The target is the endoribonuclease YbeY from Chloroflexota bacteria. Its binding site combines acidic side chains on strands and a helix with loops rich in leucine and proline.

Target sequence: MAPPPPVYDISIEIDETITDPIDIAAIRSAIETTLRRLNVQEAGLTVVLTTDEYVRTLNAQYRGFDEPTDVLSFAAQENLPDTPSLALPEEALAEVQHYLGDLVIAYPYSVRQAAHYGNSVTAELQLLVVHGVLHLLGYDHDDKASERTMEALQEEILAQFGHAALARRVYE

Starting design, a 76-residue minibinder: SARARLAELKAELVVADAETAEKIYLEVLRMLVYLLEEAKELEGQNSPRAREVNASVDLAQEVINLYLELKEKREQ

Co-folded model of the target and the binder:
């Protein structure tokens, strides 16, 4: 029996002050490729492209990941949908249960990083969302073994978009 | 507040087209996830905040069920 097709609900929100053209499809594709690579069948998440100031405010108020770029990952708690008081149909309950969390990206900082390293903004954003999705799925880089695992996955995934070399930068 | 935003979204949902309705649904679903986290942190408390969070959970569920009902009607 063939497995059911994946179901991904990916929302990409862009702060109104950001007027640059943004390749939404490229960002979505990088996220979906990451989810498929890790055999995720159902997932929801939101990517917020926002200002440096907003990210700094969030970082000060809530401890995110200590990352080399200004991306914050806010993972949803694993056992949340286990409350018997929810009166939702199975479909909606499953979506609650499979929500991974939010990725919040400091967009102007990302533009500057892309320029600094000589990469397109699209490639930079793809790196950040691949990295962020891996964090939402429970990967980290707190030691050398976990770092090698994340770097290998990022390299494999980004290679599909021609950006494999970017994977090493995130860890430095 | 979460209840005020949910009430607003519920009203917008009634008159929304399919694309807008789906965006509302996803926003409410996301709100519900985080409201459930707060409800769990406040479990066992009988505080004004705990009552407000639980009321917001109820309203979010109501909006989600309304969306699904409206979606079914559109597909008929």
């Amino acid at each position: 029996m063939a497995p059911p097709p994946p179901v991904y609900d990916i929302s990409i929100e862009i702060d109104e002050t950001i007027t640059d053209p943004i390749d939404i499809a490229a960002i979505r594709s990088a996220i979906e490729t990451t989810l498929r690579r890790l055999n995720v069948q159902e997932a929801g998440l939101t990517v917020v492209l926002t200002t440096d100031e907003y990210v700094r405010t969030l970082n000060a108020q809530y401890r995110g990941f200590d990352e080399p770029t200004d991306v914050l990952s806010f993972a949803a708690q694993e056992n949340l949908p286990d409350t018997p008081s929810l009166a939702l149909p199975e479909e909606a309950l499953a979506e609650v249960q499979h929500y991974l969390g939010d990725l919040v990206i400091a967009y102007p900082y990302s533009v500057r990083q892309a320029a600094h390293y000589g990469n397109s903004v699209t490639a930079e954003l793809q790196l950040l969302v691949v990295h962020g999705v891996l964090h939402l799925l429970g990967y980290d880089h707190d030691d050398k073994a976990s770092e090698r695992t994340m770097e290998a996955l990022q390299e494999e995934i980004l290679a599909q978009f021609g950006h494999a070399a970017l994977a090493r930068r995130v860890y430095e | 507040s979460a209840r005020a935003r949910l009430a607003e979204l519920k009203a917008e949902l009634v008159v929304a087209d399919a694309e807008t309705a789906e965006k509302i649904y996803l926003e409410v679903l996301r709100m519900l996830v985080y409201l459930l986290e707060e409800a769990k942190e406040l479990e066992g408390q009988n505080s004004p905040r705990a009552r407000e969070v639980n009321a917001s959970v109820d309203l979010a569920q109501e909006v989600i069920n309304l969306y699904l009902e409206l979606k079914e009607k559109r597909e008929q």

All structures and effects on binding are computed predictions, not measurements. Each trial makes one swap in the binder and is compared with the reference, the best design so far.

Does Y34R hurt the binder's predicted binding?

Result: Yes, it hurts. In the binder's second helix, Tyr34 rests against target Tyr99 and Asp102 and hydrogen-bonds to the latter. Arginine might seem a natural partner for that aspartate, but the variant cannot be placed reliably on the target, so its contacts are unknown.

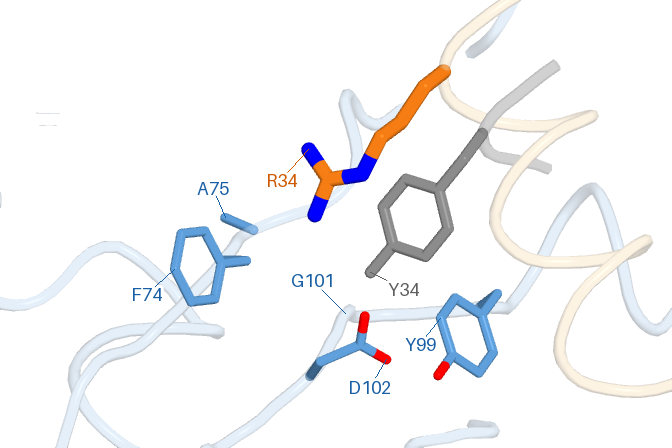
Y34R beside target Tyr99 and Asp102, with the old side chain gray, the new one orange and target residues blue. The close-ups each come from a single predicted structure, whose polar contacts are dashed; some don't hold up in repeat predictions, and the text doesn't count them.

What would you expect Q61W to do to the strength of binding, if anything?

Result: It is predicted to weaken it greatly. Gln61, in the binder's third helix, lies against target Leu86 and Leu88 and hydrogen-bonds to the backbone of Ala87 between them. The variant has no dependable modelled position, but tryptophan may be too bulky to keep that arrangement.

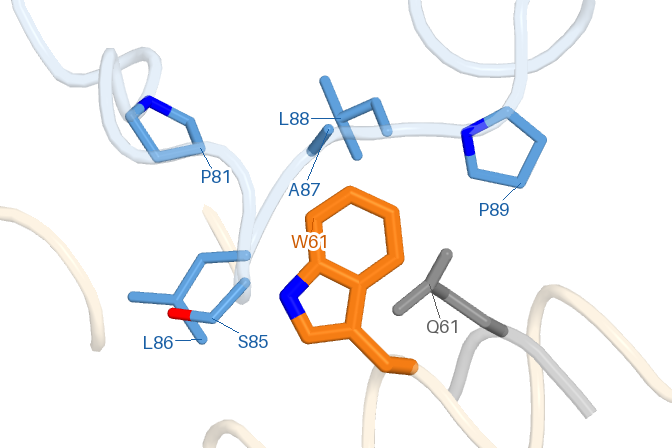
Q61W beside target Leu86, Ala87 and Leu88.

Is the effect of L36P on computed affinity positive, negative, or null?

Result: Negative. Binder Leu36 touches target Leu86, and how the proline variant would dock is uncertain. Proline lacks the backbone hydrogen that helices rely on, so it may distort the second helix.

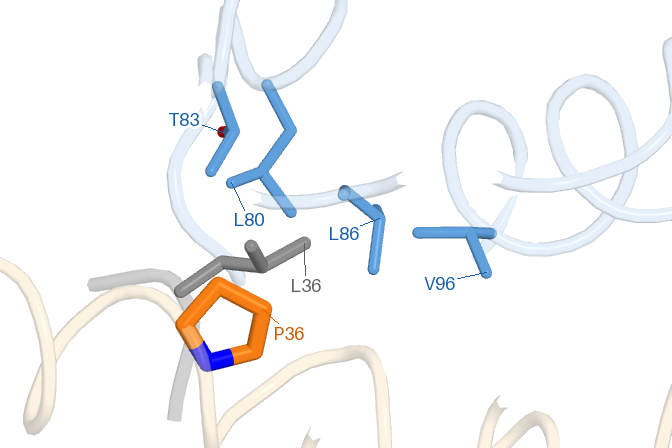
L36P near target Leu80 and Leu86.

Is predicted binding to the target preserved in the L29H variant?

Result: No, it is sharply reduced. Leu29, also in the binder's second helix, leans on target Glu95. A polar ring may fit poorly here, though without a trustworthy placement this remains a guess.

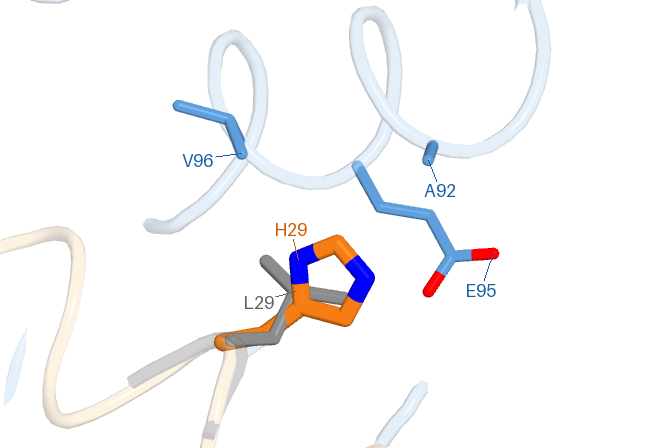
L29H, laid onto the earlier design's pose, near target Ala92, Glu95 and Val96.

Going by the predictions, is L36M something you'd regret ordering?

Result: Not really; binding is about the same. Methionine keeps leucine's contact with target Leu86 and reaches target Pro84, while binder Leu32 now also meets Leu86. The added contacts bring no clear benefit, and leucine stays.

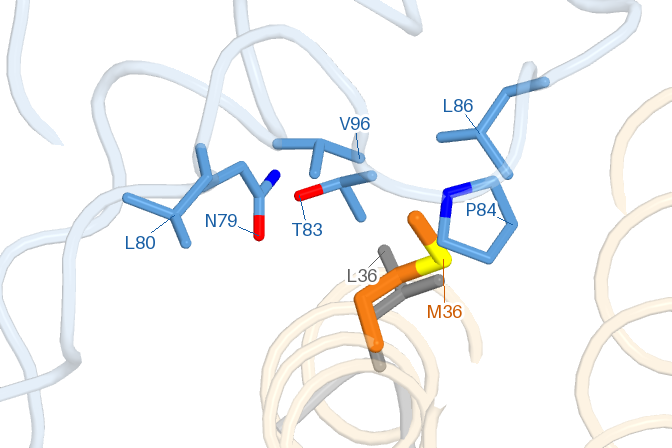
L36M beside target Pro84 and Leu86.

Does E41A hurt modelled binding?

Result: No, it is essentially unchanged. Binder Glu41 only grazes target Gln77, and alanine makes no lasting contact, so there seems to be little to lose at this edge of the interface.

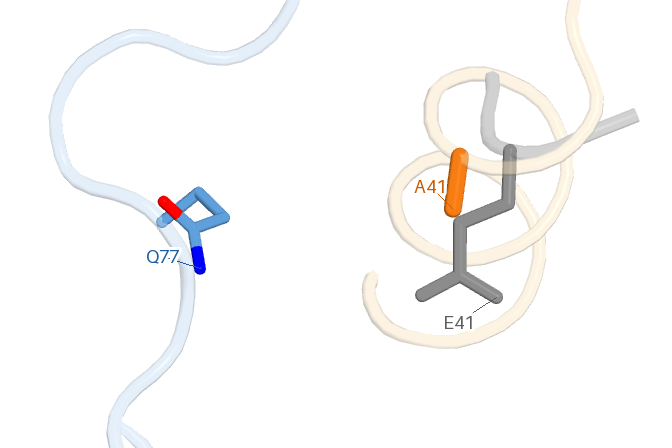
E41A near target Gln77.

What, if anything, would you expect L29R to do to binding strength?

Result: Probably nothing, by the prediction. Where leucine touches target Glu95, arginine lies along target Glu95 and Val96 and forms salt bridges with target Asp9 and Glu95. The cost of drawing these charges out of water may offset their attraction. The starting design remains the reference.

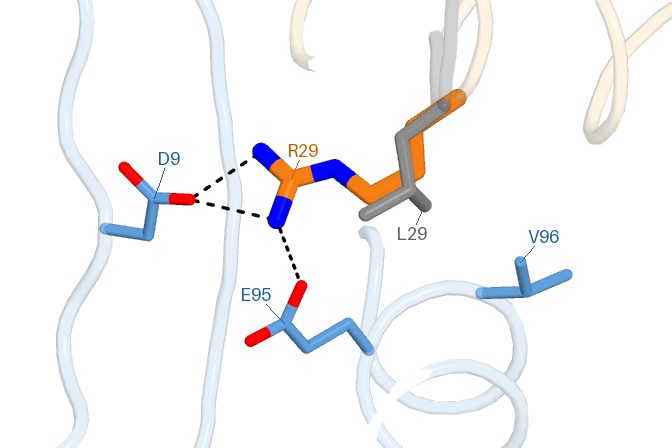
L29R among target Asp9, Glu95 and Val96.

Is the effect of E37I on predicted affinity positive, negative, or null?

Result: Strongly positive. Glu37, in the binder's second helix, touches target Gln77 and Leu80 and hydrogen-bonds to the Gln77 backbone. Isoleucine gives up that bond and nestles against target Ala76, Asn79 and Leu80, suggesting that this loop prefers a nonpolar surface to a charge. This variant becomes the reference.

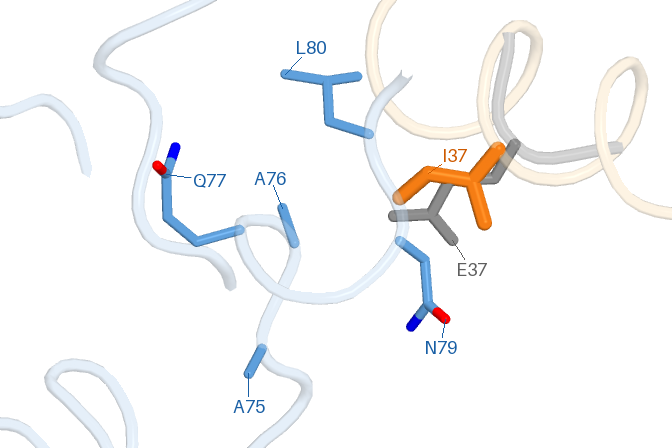
E37I beside target Ala76, Gln77, Asn79 and Leu80.

Is modelled binding preserved in the R30H variant?

Result: No, it's reduced. Binder Arg30 forms salt bridges with Glu13 and Asp102 on the target's strands and lies against target Thr46 and Tyr99. Histidine keeps only the Tyr99 contact, probably because it is shorter and mostly uncharged.

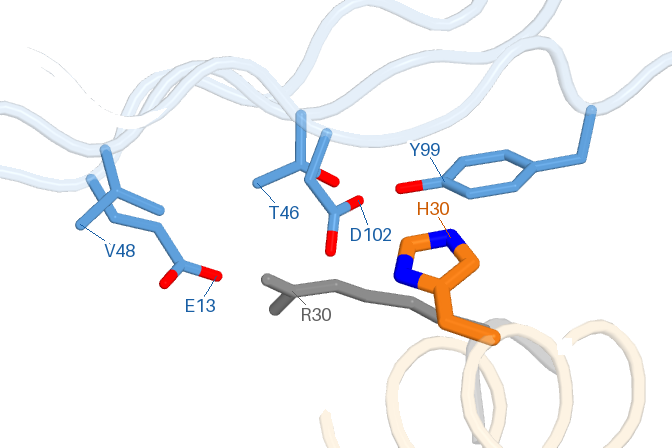
R30H near target Glu13, Thr46, Tyr99 and Asp102.

Binding-wise, would you regret ordering I37A?

Result: Probably; predicted binding gets worse. Alanine touches target Asn79 but lacks isoleucine's reach to Ala76 and Leu80 in the same loop, and binder Leu29 loses a contact with target Val96. Binder Val33 and Tyr34 now meet target Ala76, and binder Glu41 hydrogen-bonds to target Asn79, apparently without making up the loss. Nonpolar bulk thus seems to matter here.

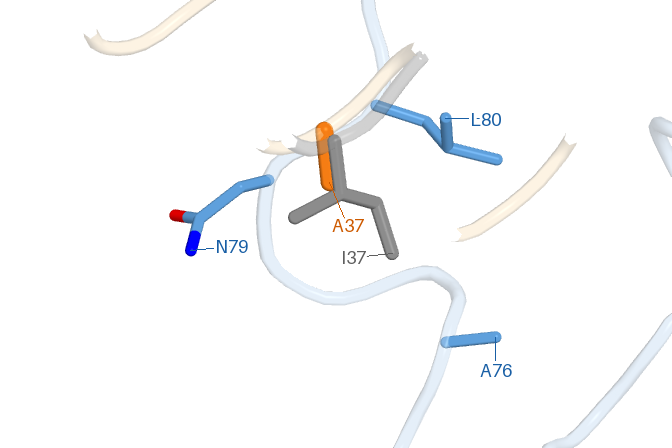
I37A beside target Ala76, Asn79 and Leu80.

Does L26K hurt the binder's computed binding?

Result: No, it helps. Leu26, in the binder's second helix, sits against target Asp9. Lysine turns that contact into a salt bridge, plausibly a better match for an acidic neighbor. The swap joins E37I in the reference.

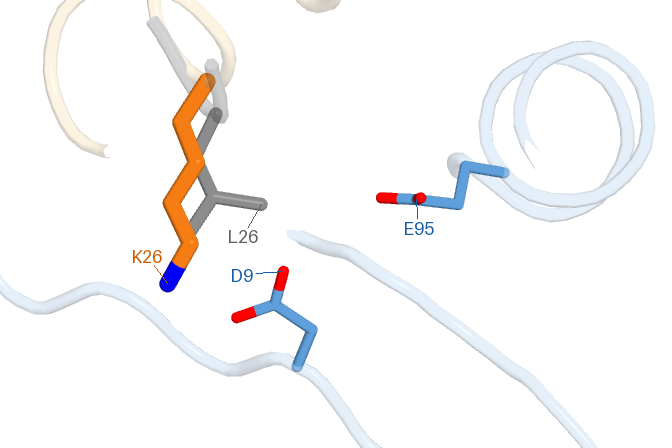
L26K near target Asp9 and Glu95.

What would you expect L29I to do to the strength of binding?

Result: Probably strengthen it, according to the prediction. Leucine and isoleucine both touch target Glu95 and Val96, so their own contacts do not explain the gain. Binder Lys26, however, now lies against target Asp9 and adds a salt bridge to target Glu95, hinting that the new shape helps a neighbor settle. Ile29 is carried forward.

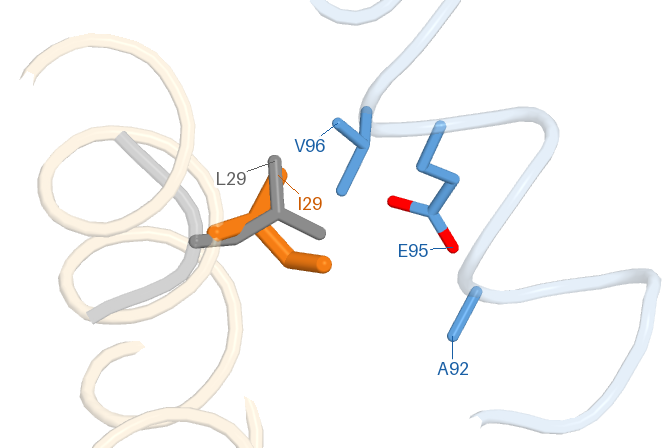
L29I beside target Ala92, Glu95 and Val96.

Is the effect of K40R on modelled affinity positive, negative, or null?

Result: Null. Both long, positively charged side chains reach from the binder's second helix to target Pro81, and neither forms a salt bridge there. The reference keeps lysine.

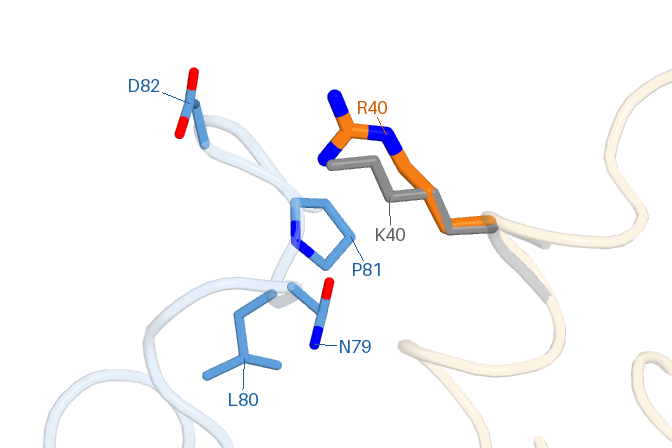
K40R near target Pro81 and Asp82.

Is predicted binding preserved in the Y34H variant?

Result: No, it's reduced. In the current reference, binder Tyr34 presses on target Tyr99 and Asp102, hydrogen-bonding to the Asp102 side chain and to the backbone of target Phe74 and Asp102. Histidine retains only the side-chain bond, and binder Arg30 loses its salt bridge to Asp102. The smaller ring seems unable to support this network.

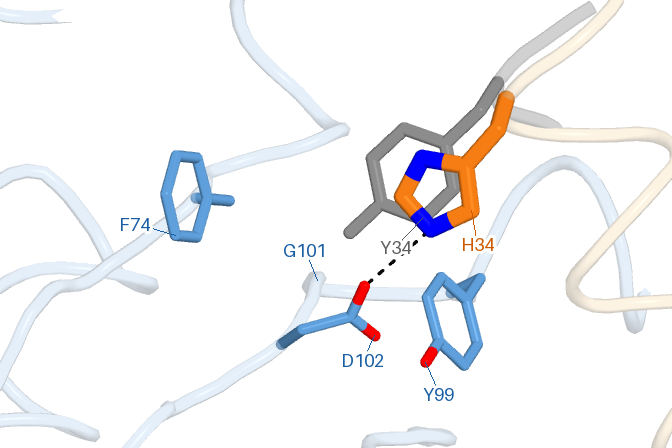
Y34H among target Phe74, Tyr99 and Asp102.

Is K26Y something you'd regret ordering?

Result: Not really; computed binding is about unchanged. Tyrosine replaces lysine's salt bridges with close contact against the same target residues, Asp9 and Glu95, while binder Tyr25 loses its hydrogen bond to Glu95. Reaching both acids may count for as much as carrying a charge. Lysine stays.

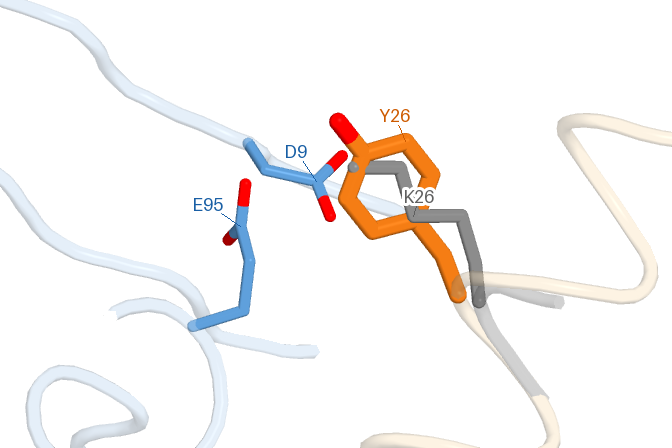
K26Y beside target Asp9 and Glu95.

Does I29M hurt predicted binding?

Result: Yes, it does. Methionine keeps isoleucine's contacts with target Glu95 and Val96 and adds target Ala92. Yet binder Lys26 loses the close fit against target Asp9 and the salt bridge to Glu95 that arrived with Ile29, again suggesting that this position acts partly through its neighbor.

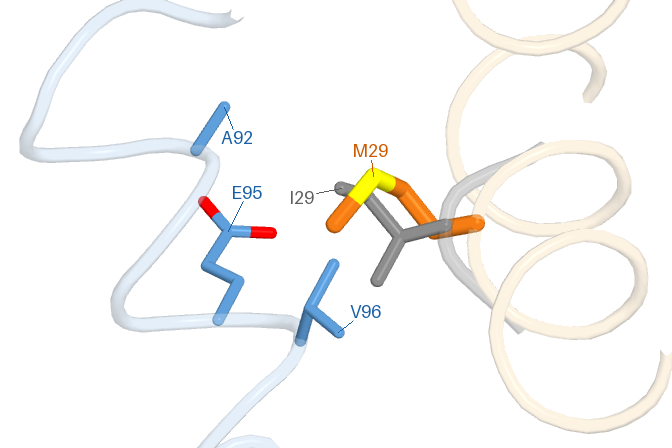
I29M beside target Ala92, Glu95 and Val96.

What would you expect Y34R to do to binding when made in the current reference?

Result: It is predicted to weaken it. This time the variant can be placed: arginine hydrogen-bonds to target Thr46 and Tyr99 and forms a salt bridge with target Asp102. Tyrosine's backbone bonds vanish, however, and binder Arg30 loses its salt bridges to target Glu13 and Asp102 and its contact with Thr46. The two arginines may be competing for one acidic patch.

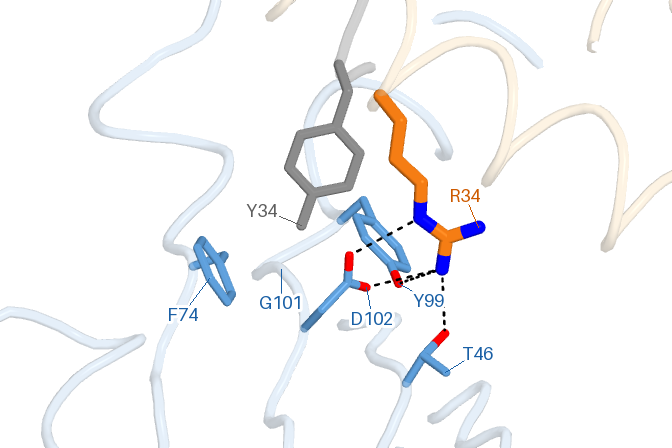
Y34R among target Thr46, Phe74, Tyr99 and Asp102.

The best design overall is L26K/L29I/E37I, which is predicted to bind far better than the start and has a confidently modelled interface.

Final sequence: SARARLAELKAELVVADAETAEKIYKEVIRMLVYLLIEAKELEGQNSPRAREVNASVDLAQEVINLYLELKEKREQ

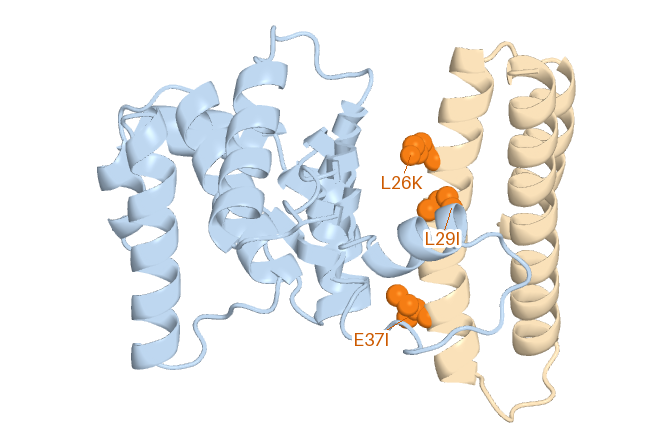
The final complex, with the target pale blue, the binder pale orange and the L26K/L29I/E37I side chains as orange spheres.

The predictions favor a binder whose second helix matches both the acidic and the nonpolar parts of this site. On the acidic side, they favor Arg30 to bridge target Glu13 and Asp102, with Tyr34 beside it to lean on target Tyr99 and bond to Asp102 and the nearby backbone. Binder position 26 does well with lysine or tyrosine spanning target Asp9 and Glu95, and position 29 does best with isoleucine against target Glu95 and Val96.

Along the target's loops, the largest predicted gain comes from binder Ile37, a substantial nonpolar side chain against target Ala76, Asn79 and Leu80. Leucine or methionine suits binder position 36, and Gln61 links the binder's third helix to the backbone of target Ala87. Binder positions 40 and 41 tolerate the swaps tried.

The predictions argue against histidine at binder positions 29, 30 and 34, methionine in place of Ile29, arginine at 34, proline at 36, glutamate or alanine at 37, and tryptophan at 61. They also favor checking what a swap does to its neighbors, since a new contact can come at the cost of an existing one.